The target was holo-[acyl-carrier-protein] synthase from Chlamydiota.

Target sequence: MSPILGLGIDIVEIDRIRKGIEEHGFRFTERLFTEEERAYCDAHVDPSPHYAGRFAAKEAIVKALGVGFGKEVSWQDIKILNDEKGKPHVYFSPAFLARLAAPSFLISISHEKNYVVATALWIDQEK

Starting nanobody, numbered sequentially: QVQLVESGGSLVQPGGSLRLSCAASGRTDNVDNTGWFRQAPGKEREFVAAINFLFDDTNYADSAKGRFTLSRDNTKNTVYLQMNSLKPDDTAVYYCAASDGVLLVTKEENYDYWGQGTQVTVSS

Modelled complex:
Amino acid sequence: MSPILGLGIDIVEIDRIRKGIEEHGFRFTERLFTEEERAYCDAHVDPSPHYAGRFAAKEAIVKALGVGFGKEVSWQDIKILNDEKGKPHVYFSPAFLARLAAPSFLISISHEKNYVVATALWIDQEK
Amino acid sequence: QVQLVESGGSLVQPGGSLRLSCAASGRTDNVDNTGWFRQAPGKEREFVAAINFLFDDTNYADSAKGRFTLSRDNTKNTVYLQMNSLKPDDTAVYYCAASDGVLLVTKEENYDYWGQGTQVTVSS
Repeated sequence: MSPILGLGIDIVEIDRIRKGIEEHGFRFTERLFTEEERAYCDAHVDPSPHYAGRFAAKEAIVKALGVGFGKEVSWQDIKILNDEKGKPHVYFSPAFLARLAAPSFLISISHEKNYVVATALWIDQEK
Repeated sequence: QVQLVESGGSLVQPGGSLRLSCAASGRTDNVDNTGWFRQAPGKEREFVAAINFLFDDTNYADSAKGRFTLSRDNTKNTVYLQMNSLKPDDTAVYYCAASDGVLLVTKEENYDYWGQGTQVTVSS
């Protein structure tokens, strides 16, 4: 049995993210997203839904862990990248992995015109 | 590396108004949260209001809602707390605090930089 250790969900207005990018530019995206995430998002004609998806996914992950962003988890500790089929995968920084034993996550991101929803399942693959 | 200086504390009659200022200097480029806390004599310091600059989010303690309003002057790195309809229970030393967190925070432990405080006294 592969127990589920946590579940998180988050919904984000794309315009909240778009407005932050428009008003603060790189200062906004640098605070929330890794360099690789910014490169992926900025390659799109409209980057905002992709940024919003990663924002929502990171929020869902910390909710599943039962923590918040702060001293234990930073926005830079979590990286959401798509594989060649477009499926999002989560990667953790070495510092984060040292603090929390190798967490395994399944994530899903969906969006429509105005909103993005992300879900995160924390699963125990070895226990 | 961030210095915070509060000003505007004064003696005022019940029902009166004051505007407190929190001026930030130093390395402010990563300071996205400014909060106001207060401590009355013999009591623990309590949250009053906070503003986040990246999302333009605000949060007010129940005791402040409807009476206090936060605003910001980006050109002066200054946050204002407009306090209206002041009551004797609002008498306290008011502290400005700052955090480098991305999201709005309201707990004292999440603030890394603190001013020295400004006295607000509400009495007839």

All structures and binding effects described here were predicted by computation, not measured.

The first candidate carried L103F in CDR3 and was computed to be strongly unfavorable relative to the starting design, which served as the template. Binder Leu103 had rested against target Phe55 and Trp75, whereas the phenylalanine variant could not be placed reliably. The larger, more rigid ring may not have fitted, despite its aromatic neighbors. Leucine was retained.

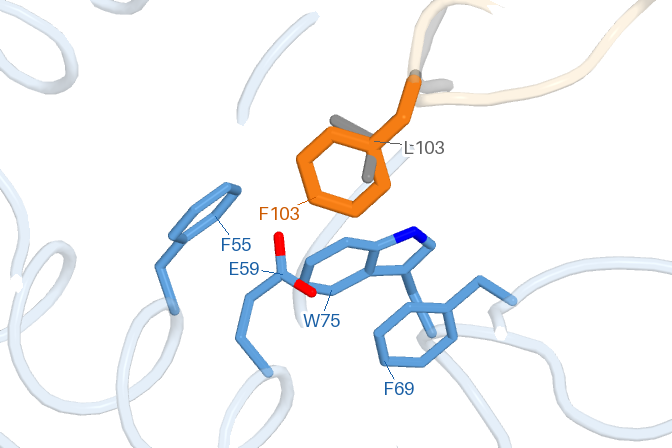
L103F overlaid on the template pose with target Phe55, Glu59, Phe69 and Trp75, the old side chain in gray, the new in orange and the target residues in blue. These views use one predicted model apiece and draw its polar contacts as dashes; the discussion ignores those that don't recur across predictions.

With N30E in CDR1 and F55R in CDR2, the modelled interface deteriorated sharply, and the template stood. Binder Asn30 had made a backbone hydrogen bond to target Arg31, and binder Phe55 had lain against target Arg16, Phe28 and Phe55. No dependable binding mode emerged. Placing a positive charge among aromatic rings and beside another arginine was a plausible cause, although N30E could have contributed.

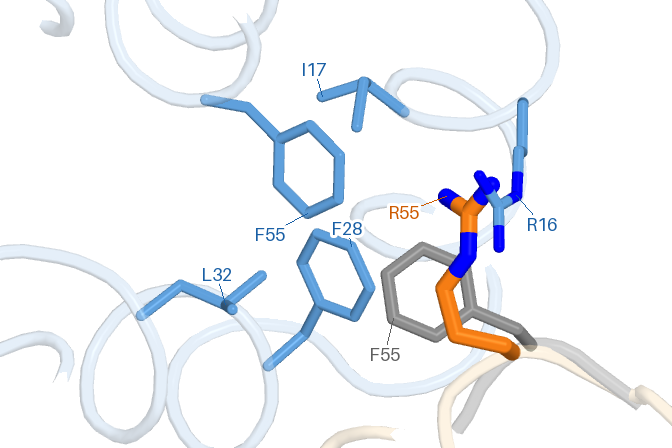
F55R overlaid on the template pose, with target Arg16, Ile17, Phe28, Leu32 and Phe55.

The CDR2 pair F53Y and D57S was computed to be highly unfavorable and was discarded. In the template, binder Phe53 formed a backbone hydrogen bond with target His24, and binder Asp57 a salt bridge with target Arg16. The candidate's orientation was uncertain, but a neutral serine could not have preserved that charge pairing.

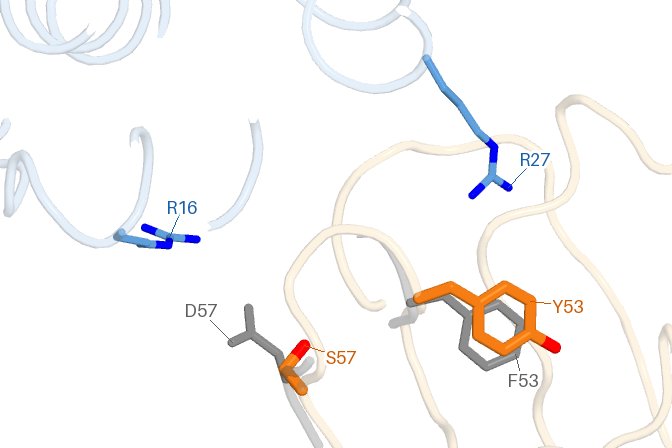
F53Y and D57S, with target Arg16 and Arg27.

Combining F55M with G101Q in CDR3 left the modelled interface about as good as before. Binder Met55 kept contact with target Arg16 and Phe28 but not target Phe55. Binder Gly101 had only grazed target Arg31, and glutamine added similarly faint contacts with target Phe69 and Gly70, while binder Asn30 lost its backbone hydrogen bond. A flexible hydrophobic residue thus appeared tolerable at position 55, but neither substitution was adopted.

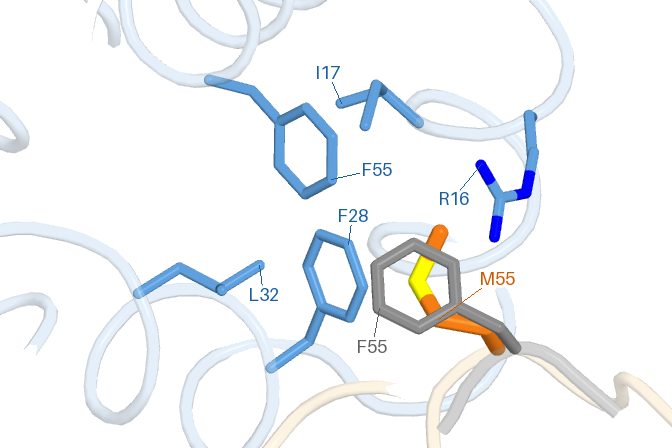
F55M, with target Arg16, Ile17, Phe28, Leu32 and Phe55.

F53Y together with G101T was computed to be essentially neutral, leaving the template unchanged. Binder Tyr53 preserved the backbone hydrogen bond to target His24, and binder Thr101 merely brushed target Arg31 and Phe69. The tolerance of tyrosine here pointed to D57S as the likelier cause of the earlier deterioration, though it was not tested alone.

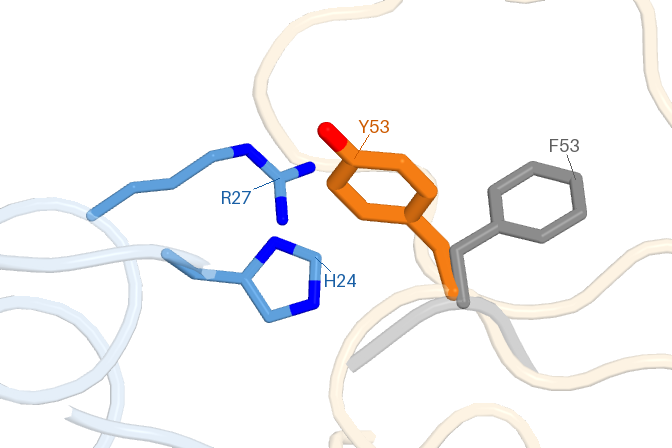
F53Y, with target His24 and Arg27.

The single CDR1 substitution D29I caused the modelled interface to deteriorate severely and was rejected. Binder Asp29 had made a backbone hydrogen bond to target Arg27, and the variant had no trustworthy placement. A backbone contact did not by itself explain this sensitivity; aspartate may have supported the loop's shape or complemented the nearby positive charge.

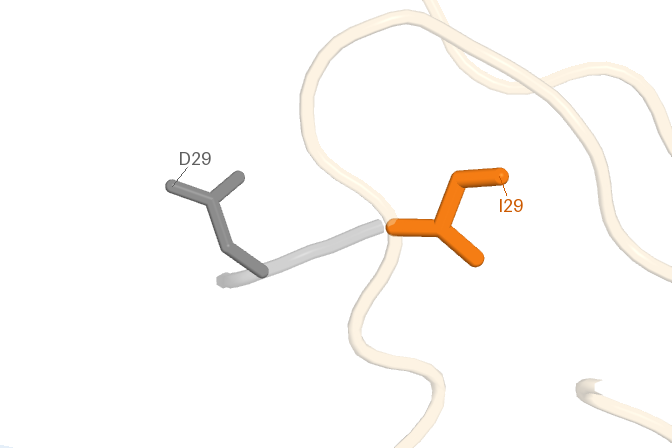
D29I overlaid on the template pose, with no target residue near enough to be drawn.

D57E in CDR2 was computed to be favorable. Binder Glu57 formed a salt bridge with target Arg16, just as aspartate had. Because the partner and charge were unchanged, the extra methylene group presumably let the carboxylate reach the arginine with better geometry. This candidate became the template.

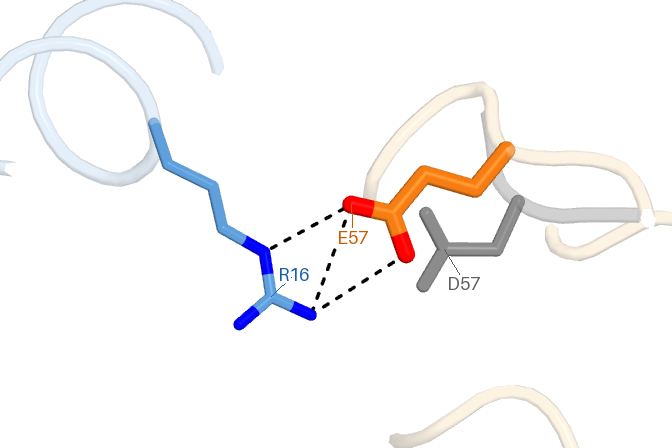
D57E, with target Arg16.

When L54P and F55N were introduced into CDR2, the modelled interface deteriorated greatly. Binder Leu54 had contacted target Phe28 and Arg31 and made a backbone hydrogen bond to target His24, while binder Phe55 had met target Arg16, Phe28, Leu32 and Phe55. No reliable arrangement was found for the variant. Proline restricts the backbone and lacks an amide hydrogen, and asparagine offers little nonpolar surface, so either could have been responsible. Neither was kept.

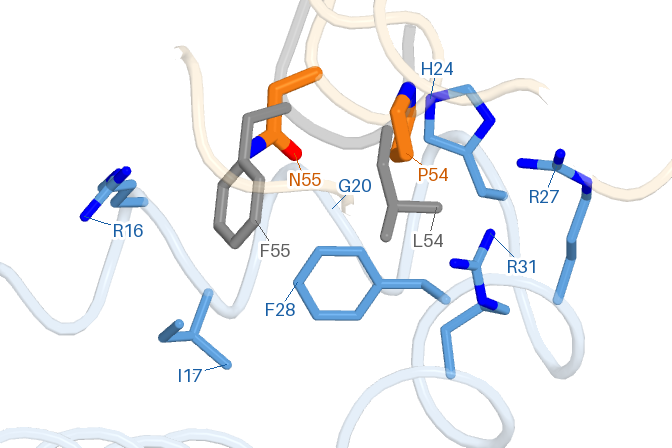
L54P and F55N overlaid on the template pose, with target residues including Arg16, His24, Phe28 and Arg31.

The next candidate paired D32E in CDR1 with L103N in CDR3, and the modelled interface improved. Binder Glu32 maintained the salt bridges to target Arg27 and Arg31. Binder Asn103 exchanged leucine's packing against target Phe55 and Trp75 for hydrogen bonds to target Arg16 and Glu59, partners suited to an amide that can both accept and donate. Elsewhere, binder Leu54 gained contact with target Leu32 and binder Phe55 with target Ile17, while binder Asn30 and Leu54 lost their backbone hydrogen bonds. Both substitutions entered the template, their separate contributions unresolved.

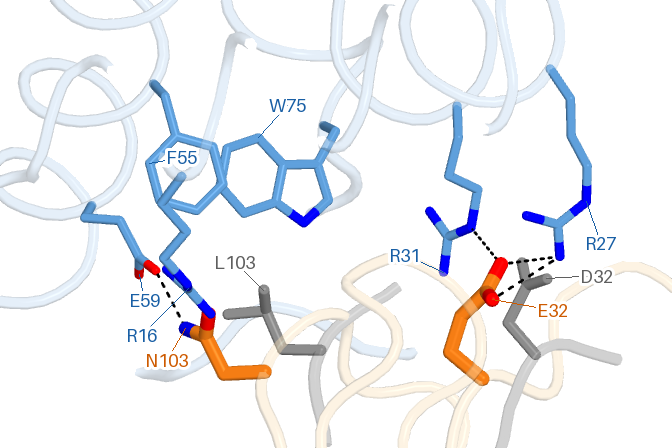
D32E and L103N, with target Arg16, Arg27, Arg31, Phe55, Glu59 and Trp75.

The adjacent CDR3 substitutions D100E and G101S were computed to be favorable and were both carried forward. Binder Glu100 kept the backbone hydrogen bond that aspartate had made to target Arg31, and neither glycine nor serine at position 101 engaged the target consistently. The contacts therefore did not explain the gain, which may have reflected altered loop flexibility.

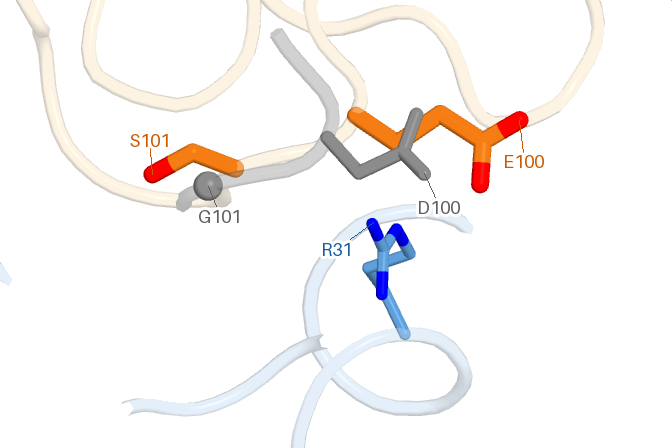
D100E and G101S, with target Arg31.

For L54F with F55A, the computed effect was strongly unfavorable, and the template was retained. Binder Leu54 had sat against target Phe28 and Leu32, and binder Phe55 against target Arg16, Ile17, Phe28 and Phe55. The candidate could not be positioned with confidence. Alanine probably left the hydrophobic patch poorly covered, and a ring one position earlier may have crowded it rather than compensating.

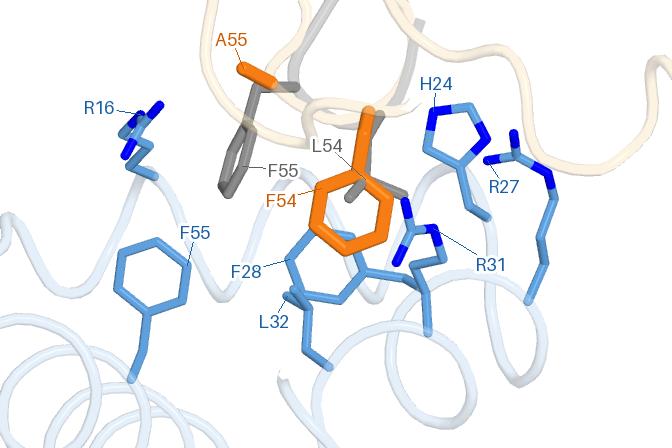
L54F and F55A overlaid on the template pose, with target residues including Arg16, Phe28, Leu32 and Phe55.

With L54I alone, the modelled interface deteriorated steeply. Binder Ile54 still touched target Phe28 and made a backbone hydrogen bond to target His24, but it no longer packed against target Leu32, and binder Val102 lost its packing against target Arg31. Since the two isomers are similarly hydrophobic, shape seemed decisive, with branching next to the backbone fitting less well. Leucine stayed.

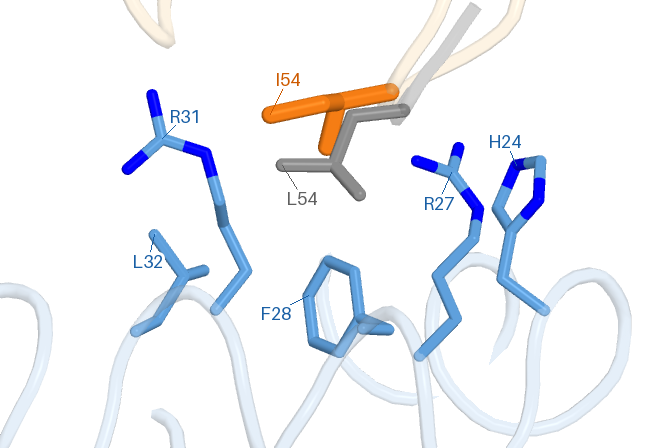
L54I, with target His24, Arg27, Phe28, Arg31 and Leu32.

A candidate bearing E32Q in CDR1 and D56E in CDR2 was computed to be very unfavorable and was set aside. Binder Gln32 lost both salt bridges and only skimmed target Arg31. Binder Glu56 kept aspartate's hydrogen bond to target His24 and also lay against that residue, but came near the like charge of target Glu23. Binder Glu100 and Val102 lost their interactions with target Arg31, although Val102 gained contact with target Phe55. Lost attraction and added repulsion may both have mattered.

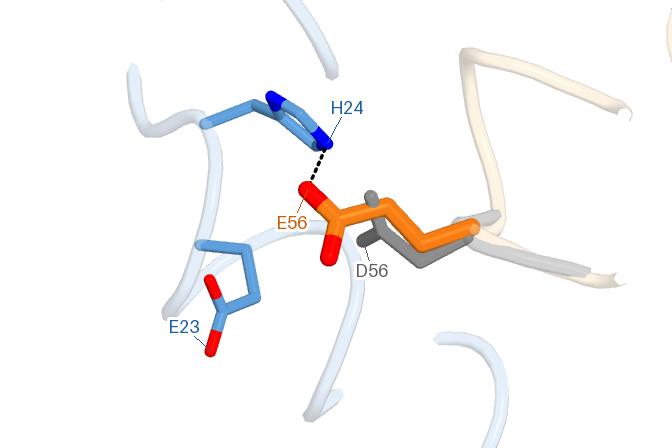
D56E, with target Glu23 and His24.

Substituting L54Y and E57Q together led to a large deterioration of the modelled interface, so neither was adopted. Binder Leu54 had contacted target Phe28 and Leu32, and binder Glu57 had paired with target Arg16; the variant gave no credible complex. Tyrosine may have been too bulky, and glutamine preserved the length of glutamate but not the charge needed for a salt bridge.

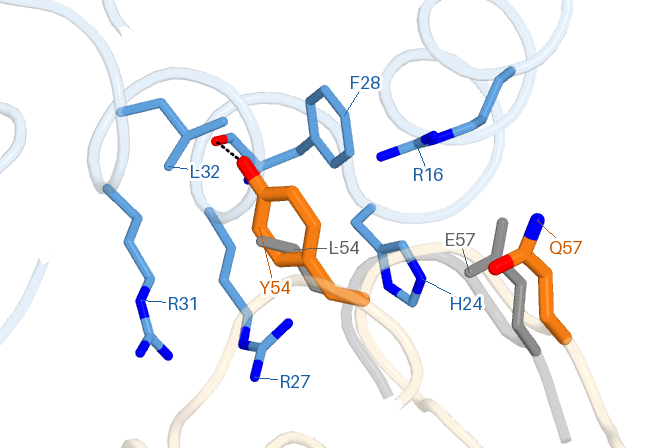
L54Y and E57Q, with target Arg16, His24, Arg27, Phe28, Arg31 and Leu32.

The reversion E32D, accompanied by N103K, was computed to be highly unfavorable. Binder Asp32 paired with target Arg31 but not Arg27, although it had reached both in the starting design. Binder Lys103 formed a salt bridge with target Glu59 in place of asparagine's hydrogen bonds to target Arg16 and Glu59. Lysine cannot accept a hydrogen bond when charged and may have repelled that arginine, offsetting its new pairing. The template was unchanged.

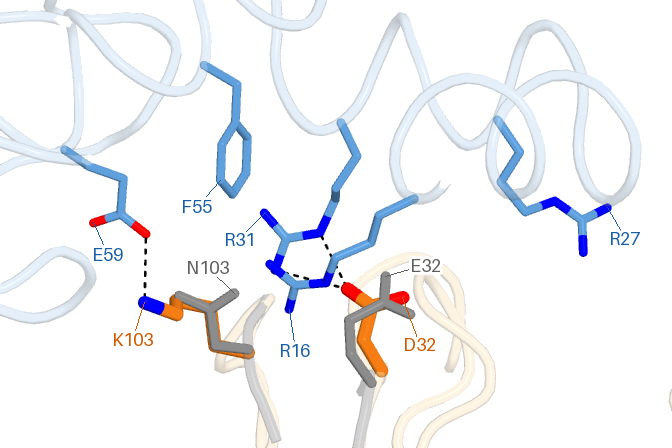
E32D and N103K, with target Arg16, Arg27, Arg31, Phe55 and Glu59.

With F55E and N103W, the modelled interface deteriorated drastically, and both were rejected. Binder Phe55 had covered target Arg16, Ile17, Phe28 and Phe55, and binder Asn103 had hydrogen-bonded to target Arg16 and Glu59. The new contacts could not be assigned reliably. A carboxylate was probably costly to bury in the hydrophobic patch, and tryptophan, like phenylalanine earlier, may have been too large for position 103.

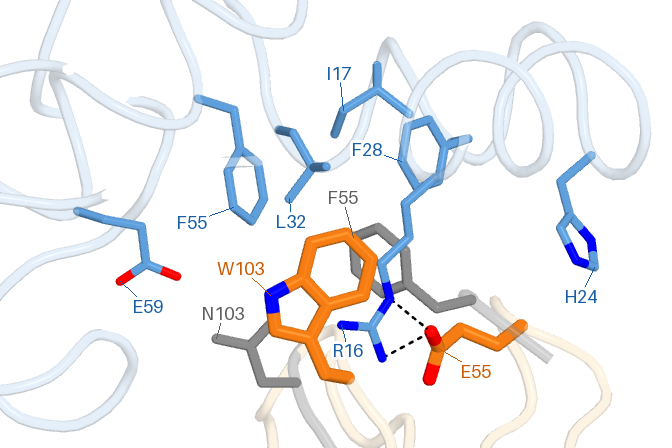
F55E and N103W, with target Arg16, Ile17, His24, Phe28, Leu32, Phe55 and Glu59.

The best design overall carried D32E, D57E, D100E, G101S and L103N. It was computed to be far more favorable than the starting nanobody, and its interface was predicted with moderate confidence.

Final sequence: QVQLVESGGSLVQPGGSLRLSCAASGRTDNVENTGWFRQAPGKEREFVAAINFLFDETNYADSAKGRFTLSRDNTKNTVYLQMNSLKPDDTAVYYCAASESVNLVTKEENYDYWGQGTQVTVSS

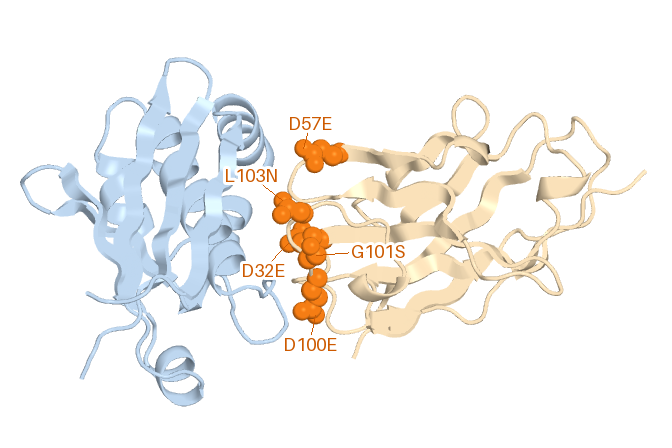
The whole final complex, with the target in pale blue, the binder in pale orange and the side chains differing from the start as orange spheres.

On this helical, arginine-rich surface, the predictions favored a hydrophobic center bordered by acidic residues. The center comprised binder Leu54 against target Phe28 and Leu32, binder Phe55 against target Arg16, Ile17, Phe28 and Phe55, and the unvaried binder Val102 against target Arg31, Leu32 and Trp75. Leucine was preferred at position 54, even over isoleucine, whereas position 55 appeared to need a large nonpolar side chain. Around these, binder Glu32 paired with target Arg27 and Arg31, binder Glu57 with target Arg16, and the compact amide of binder Asn103 linked target Arg16 and Glu59. Of the adopted substitutions, only D57E was shown to be favorable in the models on its own. Binder Phe53 and Asp56 added hydrogen bonds to target His24, and binder Glu100 a backbone bond to target Arg31, while position 101 tolerated several polar residues.

The predictions argued against isoleucine in place of binder Asp29 and against aromatic bulk at position 103. Less certainly, because the substitutions came in pairs, they also disfavored removing the charge at binder position 32 or 57, extending Asp56 toward target Glu23, placing lysine at 103, introducing proline or an aromatic ring at 54, and using a small, polar or charged residue at 55.